The target was an N-acetyltransferase domain-containing protein from Bacillales, possibly a single domain of it: MIIEINNKNKSEAEQILEIQIPSYKVEAELIQFDRIPRLFDTIQDLQECDETFYGYYVEGNLAGFISYMSMDESINICRMVVHPDHFNKGIASALLNHVLTTQKHAKSFIVQTGTANQPAVNLYEKHGFIEHKQDEIAEGIFLTQLIKYSN

The starting binder was a nanobody (VHH): QVQLQESGGGLVQAGGSLRLSCAASGSISSAKALGWYRQAPGKEREFVAGILRPGVTLYADSVKGRFTISRDNAKNTVYLQMNSLKPEDTAVYYCAVSRRYSSSYSAYIPSYYDYWGQGTQVTVSS

Structure prediction before any mutation:
């Protein structure tokens, strides 16, 4: 069940952070880079951010979430998080499809992930995202930006 | 609308120290990221240091332990303390401010910064 999360509510922000940290630790291992900014978020950071959050719930527990922000006529996917205990259950795909279908009027969808995070890159490419560019963020560590155009 | 002005650059011998300052014309208290970048001749602009919020600082591996980024909100100023300087630190140093989150990695990406200073030259002689 996919439900909008009220990240301004302390309890809901705590649930976000509880799964955000373990999820980004997995990405950190995959890309060999431990300075991912989302690993340093606090409850207050989540409560103050301007992103829109949707959660995937399993038996009343938050198993994953996606967040996005509108920028001009594009949707920037800011976070894609699935708790490691819920990997390989189609949760990330369901969350991504929710944003793609409910925000169809956007001109494009933009996301970035570590280039070496192959599972994430494969997920986005499967949903019609195309690699646009790479940026080096540390010696030998790259990010891939992917873009999906609505038409 | 934020204008940024760097100062404190110059010529220094290897092993020396410099402190860069970046004065902002508008408030930086609401900034989502504050950063220092550098560009050596013939190279792309590269990340040096960043602040996401109080207590959360980020450093490029090449400067970690030698450089310290800080901010003074009352003065609308960002600082970069550079110790144990090496010839490879020679570059034009730029201050940058972003007022938005657009990805998990936005602090590392020049294109996500909304405002940039004009740069200050740092030259480290051997």

The site combined a hydrophobic patch (Ile31, Phe33, Ile36, Pro37, Ile137, Leu143), a strand surface bearing Met69, Met71 and Asn76, and a charged stretch including Arg35, Arg38, Asp45 and Glu48. The nanobody reached these target residues through CDR2 and CDR3. Numbering is sequential along each chain and follows no antibody scheme. All structures and changes in binding here were predicted by computation; none was measured.

## Ser111 to Pro

Binder Ser111, in CDR3, only grazed target Lys133. For the Pro variant, the predicted strength of binding shrank, so the starting design remained the running best. Proline rested against Lys133, but binder Leu58 lost contact with target Phe40. The ring may have constrained the loop unhelpfully.

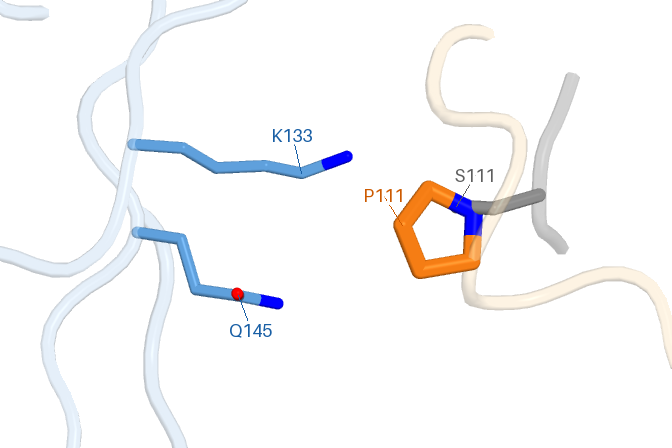
Ser111 to Pro, with the old side chain in gray, the new one in orange, and target Lys133 and Gln145 in blue. Throughout, dashed lines are the polar contacts of just the one model drawn; a bond that most other predictions lack is treated as absent in the text.

## Ser104 to Gly

Binder Ser104, in CDR3, lay against target Tyr24 and hydrogen-bonded to it. Computationally, the binder carrying Gly here bound comparably to the running best, and Ser stayed. Glycine merely brushed target Pro37 and Arg38, and binder Tyr105 lost its packing against target Glu27 and Ile31. The serine's hydrogen bond apparently contributed little.

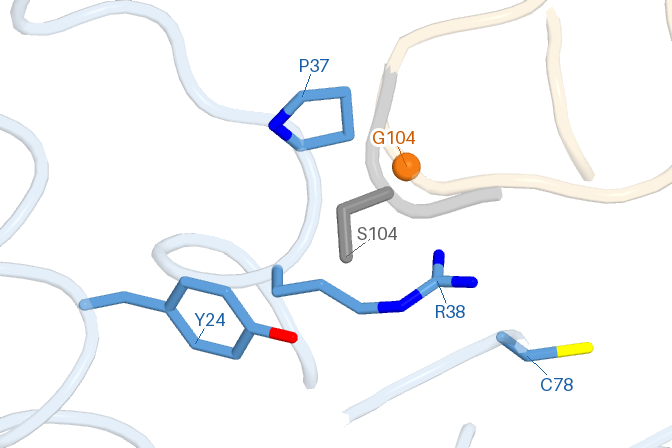
Ser104 to Gly, with target Tyr24, Pro37, Arg38 and Cys78.

## Leu58 to Pro

In CDR2, binder Leu58 leaned on target Phe40. For Leu58 to Pro, predicted binding was lower, and the mutation was dropped. The variant could not be placed reliably on the target, leaving no contacts to interpret. Proline, lacking a backbone NH, may have disturbed the local fold.

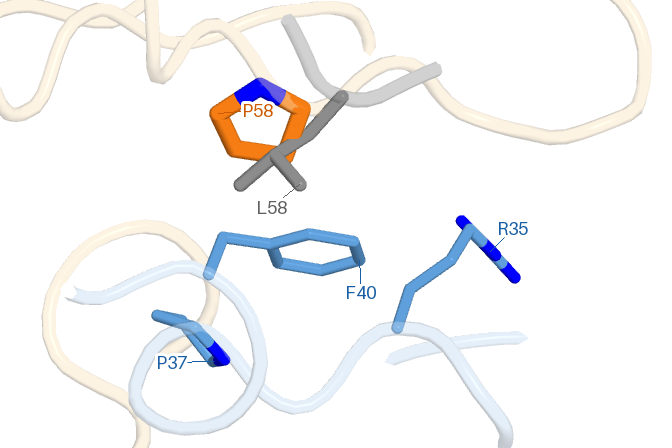
Leu58 to Pro, with target Arg35, Pro37 and Phe40.

## Tyr101 to Met

Binder Tyr101, in CDR3, lay along target Arg38 and hydrogen-bonded to it. For the Met variant, the computed strength of binding grew, making it the running best. Methionine contacted both Pro37 and Arg38 of the target and bonded to Arg38 through its backbone, while binder Leu58 moved from target Phe40 to Arg35. A flexible side chain probably fitted here more easily than a ring.

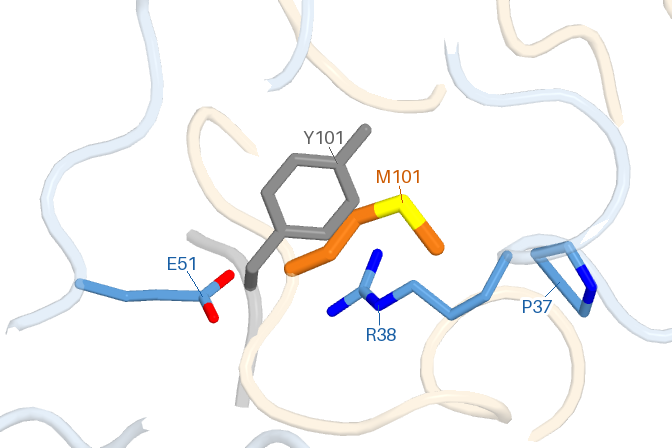
Tyr101 to Met, beside target Pro37, Arg38 and Glu51.

## Tyr108 to Ala

Binder Tyr108, in CDR3, sat among target Phe33, Pro37 and Ile137 and hydrogen-bonded to the backbone of Arg35. Computationally, the binder carrying Ala bound very unfavorably compared with the running best, and Tyr stayed. No dependable bound arrangement emerged. A methyl group presumably could neither cover that hydrophobic surface nor replace the hydrogen bond.

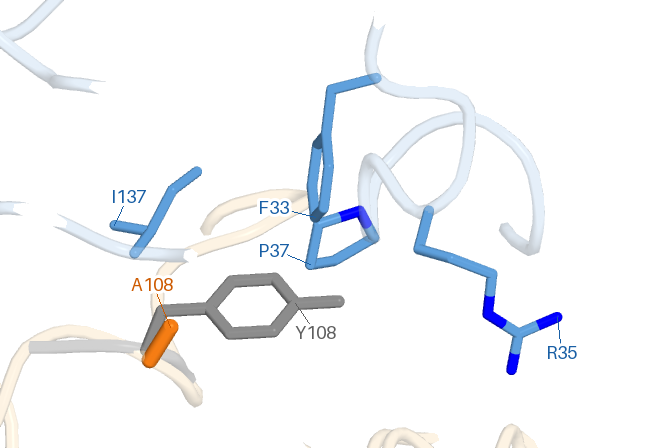
Tyr108 to Ala, laid onto the earlier design's pose, with target Phe33, Arg35, Pro37 and Ile137.

## Ser102 to Leu

Binder Ser102, in CDR3, met target Asn76 through a backbone hydrogen bond. For Ser102 to Leu, modelled binding was higher, and Leu102 joined Met101 in the running best. The hydrogen bond was gone, but leucine nestled against target Met69, Met71 and Asn76. Burying nonpolar surface that serine had left uncovered was the likely benefit.

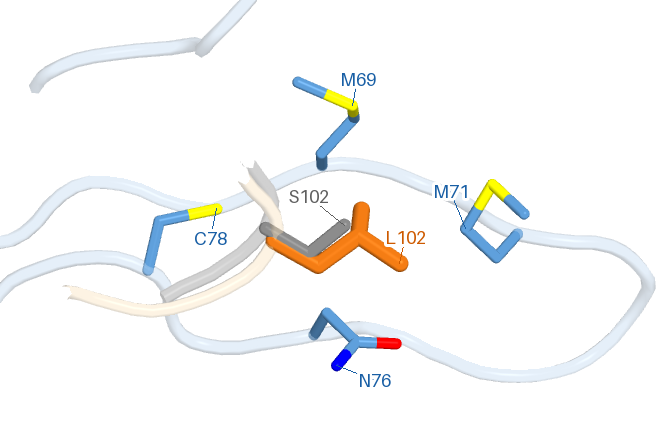
Ser102 to Leu, with target Met69, Met71, Asn76 and Cys78.

## Tyr105 to Trp

Binder Tyr105, in CDR3, hydrogen-bonded to target Glu27 and lay against it, Ile31, Ile36, Ile137 and Leu143. For the Trp variant, the expected strength of binding shrank, and Tyr was kept. Tryptophan retained the hydrophobic partners and reached target Phe33 and Gln112, but lost Glu27 altogether. The pocket may have suited a single ring better than the bulkier indole.

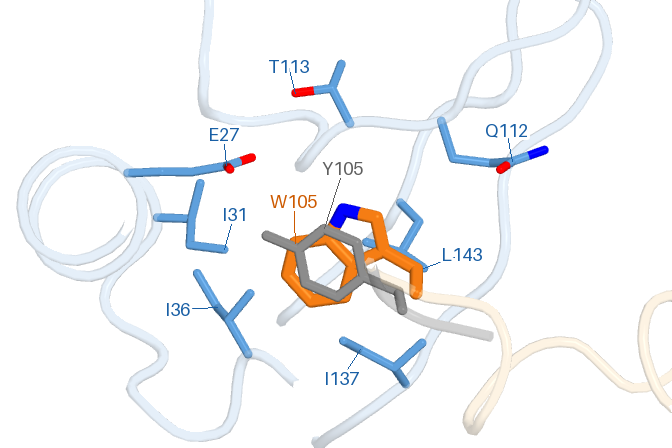
Tyr105 to Trp, amid target Glu27, Ile31, Ile36, Gln112, Ile137 and Leu143.

## Leu58 to Glu

Binder Leu58 now rested on target Arg35. Computationally, the binder carrying Glu here bound far less favorably than the running best and was set aside. Yet glutamate kept that contact and added a salt bridge to Arg35. Elsewhere, binder Arg53 paired with target Asp41 and binder Leu102 bonded to target Asn76, while binder Tyr112 lost its hydrogen bond to target Gln145. These contacts did not explain so large a drop; the cost of stripping water from a carboxylate was one possibility.

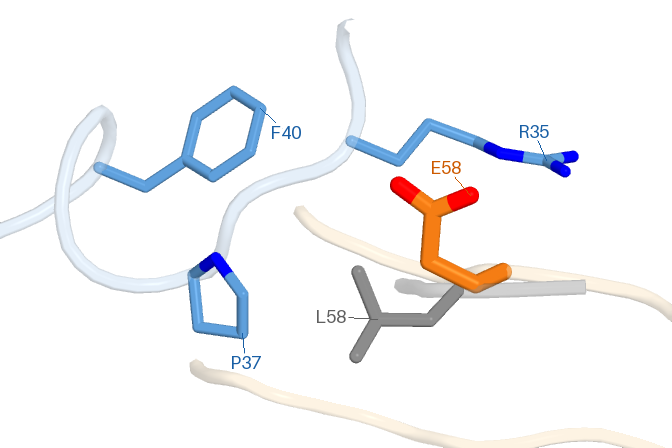
Leu58 to Glu, with target Arg35, Pro37 and Phe40.

## Ser103 to Arg

Binder Ser103, in CDR3, hydrogen-bonded to target Gln112. For Ser103 to Arg, predicted binding was much lower, and Ser stayed. Arginine lay against target Arg38 and Cys49, close to the positive charge of Arg79. The binder shifted, and its Thr57 and Leu58 lost target Arg35, although other contacts formed. Bulk and charge repulsion probably both contributed.

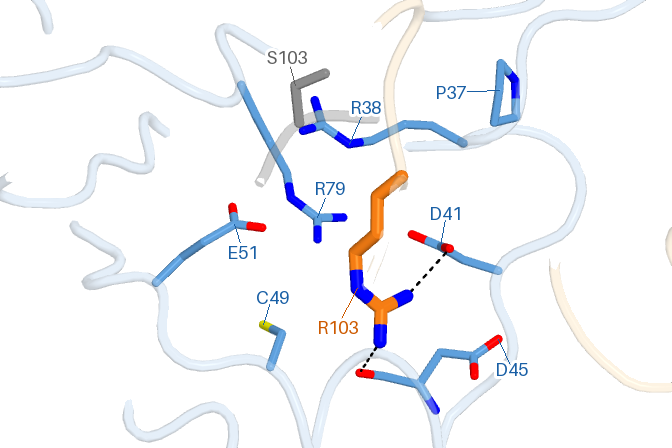
Ser103 to Arg, with the old binder laid onto the new pose, near target Arg38, Cys49 and Arg79.

## Thr57 to Gln, Ser103 to His and Tyr105 to Gly

Before these mutations, binder Thr57 in CDR2 made a backbone hydrogen bond to target Arg35, Ser103 bonded to target Gln112, and Tyr105 filled the hydrophobic pocket. For the triple variant, the computed strength of binding shrank, and none was kept. The binder settled differently: its Gln57 had no lasting partner, His103 touched Gln112 and bonded to that residue's backbone, and Gly105 scarcely reached the target. Emptying the pocket was a plausible cause, but no mutation was isolated.

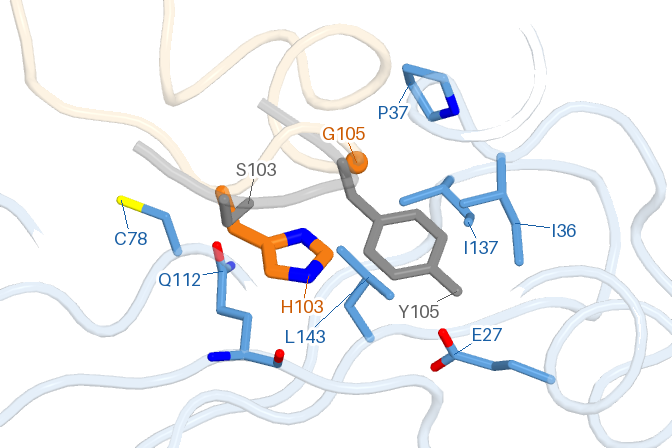
Tyr105 to Gly and Ser103 to His, with target Glu27, Pro37, Gln112, Ile137 and Leu143.

## Ser104 to Thr

Binder Ser104 by now hydrogen-bonded to both target Tyr24 and the backbone of Cys78. Computationally, the binder carrying Thr bound comparably to the running best, which stood. Threonine kept both bonds, added a backbone bond to Cys78 and touched target Arg38, while binder Ser111 bonded to target Lys133. The extra contacts brought no evident benefit.

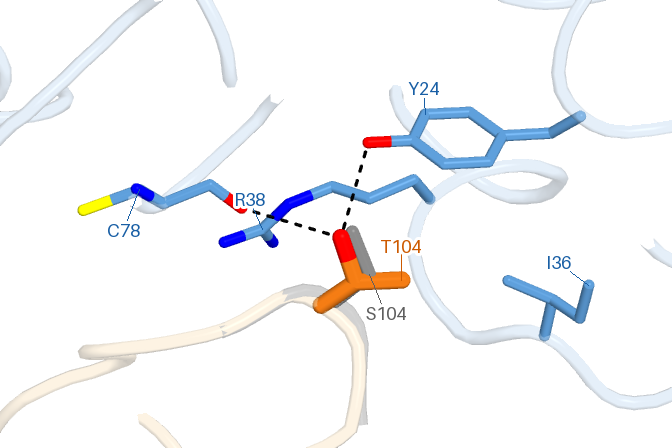
Ser104 to Thr, with target Tyr24, Ile36, Arg38 and Cys78.

## Tyr108 to Phe

This mutation removed only the hydroxyl through which binder Tyr108 bonded to the backbone of target Arg35. For Tyr108 to Phe, modelled binding was lower, and Tyr stayed. The ring still met target Phe33, Pro37 and Ile137, but the Arg35 bond vanished, as did one between binder Tyr112 and target Gln112. Since alanine had cost more, both ring and hydroxyl seemed to matter.

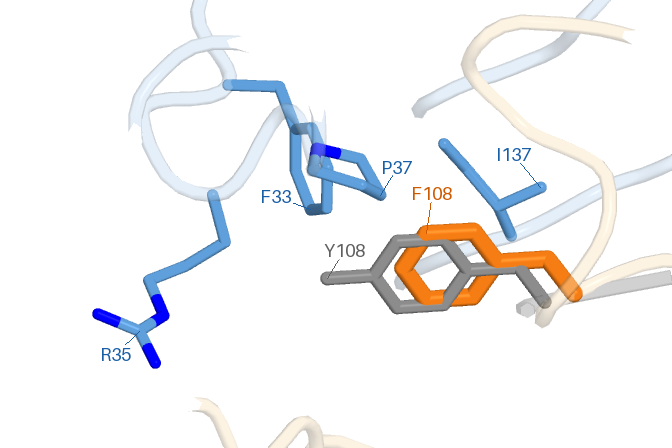
Tyr108 to Phe, with target Phe33, Arg35, Pro37 and Ile137.

## Pro54 to Asn

Binder Pro54, in CDR2, made no consistent contact with the target. For the Asn variant, the predicted strength of binding grew, and it became the running best. Asparagine lay against target Asp45 and hydrogen-bonded to it and to the backbone of Phe40. Binder Arg53 gave up those partners and formed a salt bridge with target Glu48. The amide probably helped by letting the loop engage more of this acidic stretch.

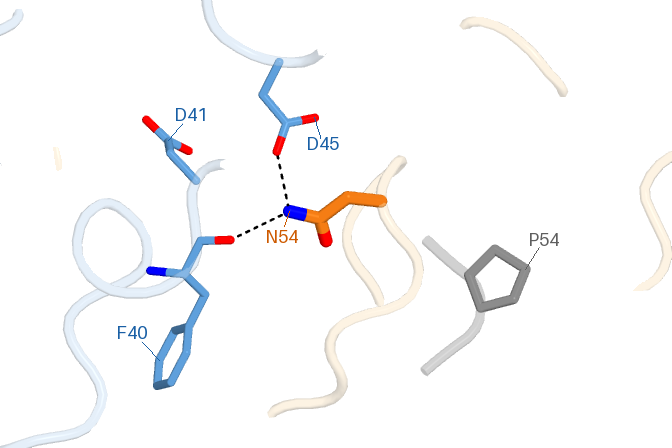
Pro54 to Asn, with the old binder laid onto the new pose, beside target Phe40, Asp41 and Asp45.

## Lys32 to Arg, Leu102 to Pro and Tyr105 to Phe

Binder Lys32, in CDR1, skimmed target Glu48 and Cys49; Leu102 covered target Met69, Met71 and Asn76; and Tyr105 occupied its pocket. Computationally, the binder carrying all three mutations bound comparably to the running best and was not adopted. Arg32 bonded to the backbone of Glu48, and Pro102 kept leucine's partners. Phe105 stayed in the pocket but lost target Phe33 and the hydrogen bond to Glu27. The mutations may each have been neutral, or may have offset one another.

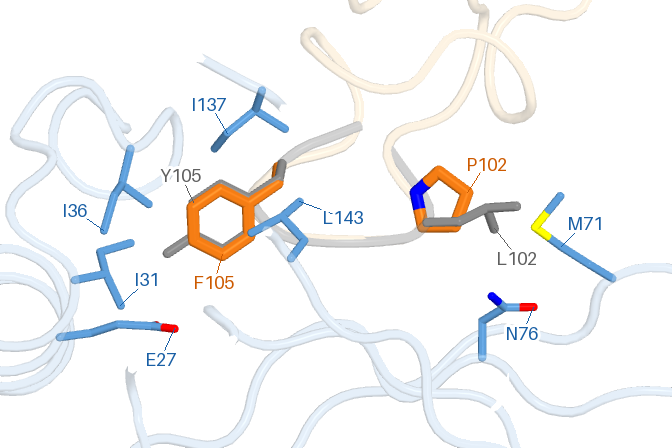
Tyr105 to Phe and Leu102 to Pro, with target Glu27, Ile31, Met71, Asn76 and Leu143.

## Ser104 to Ala

Binder Ser104 still bonded to target Tyr24 and Cys78. For Ser104 to Ala, predicted binding was steady, and the running best was unchanged. Alanine touched target Tyr24 and Arg38 without either bond, while binder Leu102 and Ser103 gained backbone bonds to target Asn76 and Arg38, respectively. As with Gly and Thr, a small residue seemed sufficient.

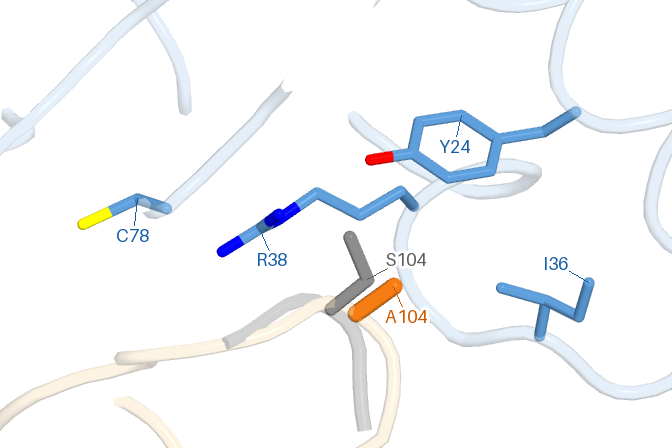
Ser104 to Ala, with target Tyr24, Ile36, Arg38 and Cys78.

## Tyr105 to Phe

Made alone, this mutation removed the hydroxyl linking binder Tyr105 to target Glu27. For the Phe variant, the computed strength of binding persisted, and Tyr remained. The ring lost target Phe33 but still met Glu27, Ile31, Ile36, Ile137 and Leu143. Unlike at binder position 108, the hydroxyl appeared dispensable.

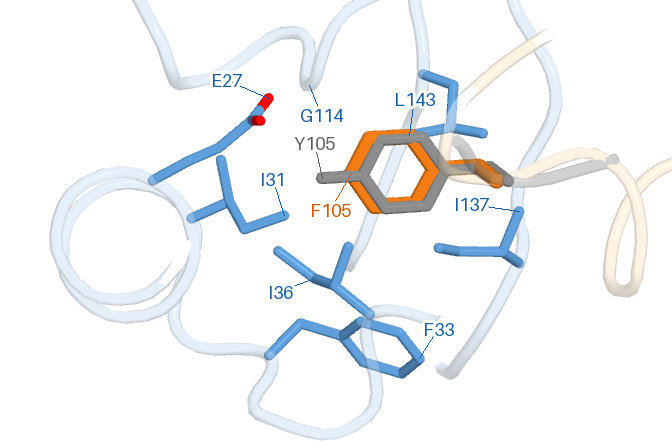
Tyr105 to Phe, amid target Glu27, Ile31, Phe33, Ile36, Ile137 and Leu143.

## Arg100 to Lys, Leu102 to Pro and Ser104 to Ala

Binder Arg100 and Leu102, in CDR3, shared target Met69 and Met71, with Leu102 also on Asn76, and Ser104 bonded to target Tyr24 and Cys78. Computationally, the binder carrying these mutations bound favorably compared with the running best and replaced it. Lys100 lay on Met69, Pro102 on Met71 and Asn76, and Ala104 on Tyr24. These sparser contacts did not explain the gain. Proline may have stiffened the loop in its bound shape, but Ala104 alone and Pro102 in another combination had left predicted binding level, and Lys100 was never tried alone, so none could take the credit.

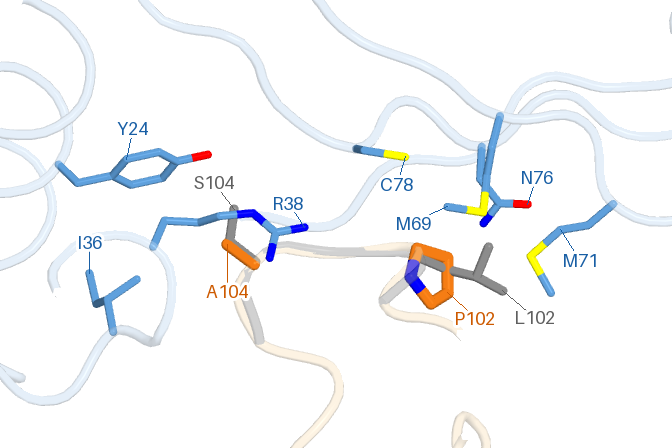
Leu102 to Pro and Ser104 to Ala, with target Tyr24, Met69, Met71, Asn76 and Cys78.

## The overall best and what the target favored

That last variant was the overall best: QVQLQESGGGLVQAGGSLRLSCAASGSISSAKALGWYRQAPGKEREFVAGILRNGVTLYADSVKGRFTISRDNAKNTVYLQMNSLKPEDTAVYYCAVSRKMPSAYSAYIPSYYDYWGQGTQVTVSS

It carried Pro54 to Asn, Arg100 to Lys, Tyr101 to Met, Ser102 to Pro (by way of Leu) and Ser104 to Ala. Its interface was modelled with confidence, and its predicted binding was far better than the starting design's.

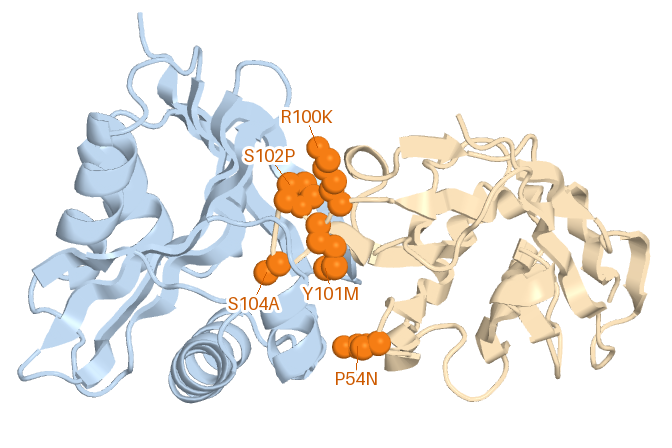
The whole final complex, with the target in pale blue, the binder in pale orange, and side chains that differ from the start as orange spheres.

The predictions favored two aromatic residues of CDR3 on the target's hydrophobic patch: Tyr at binder position 108, its hydroxyl reaching the backbone of target Arg35, and either Tyr or Phe at 105. Around them, they favored flexible Met at 101 beside target Pro37 and Arg38, and a nonpolar residue at 102 against the target's methionines, either Leu or, together with Lys100 and Ala104, Pro. Ser did best among the residues tried at 103, while 104 accepted Gly, Ala, Ser or Thr. In CDR2, they favored Leu at 58 and Asn at 54, facing target Asp45, with binder Arg53 reaching target Glu48.

They disfavored trimming binder Tyr108, enlarging 105 to Trp, placing Arg at 103 near target Arg79, and introducing Pro at 58 or 111 or Glu at 58. An added salt bridge or hydrogen bond was not in itself a sign of better predicted binding.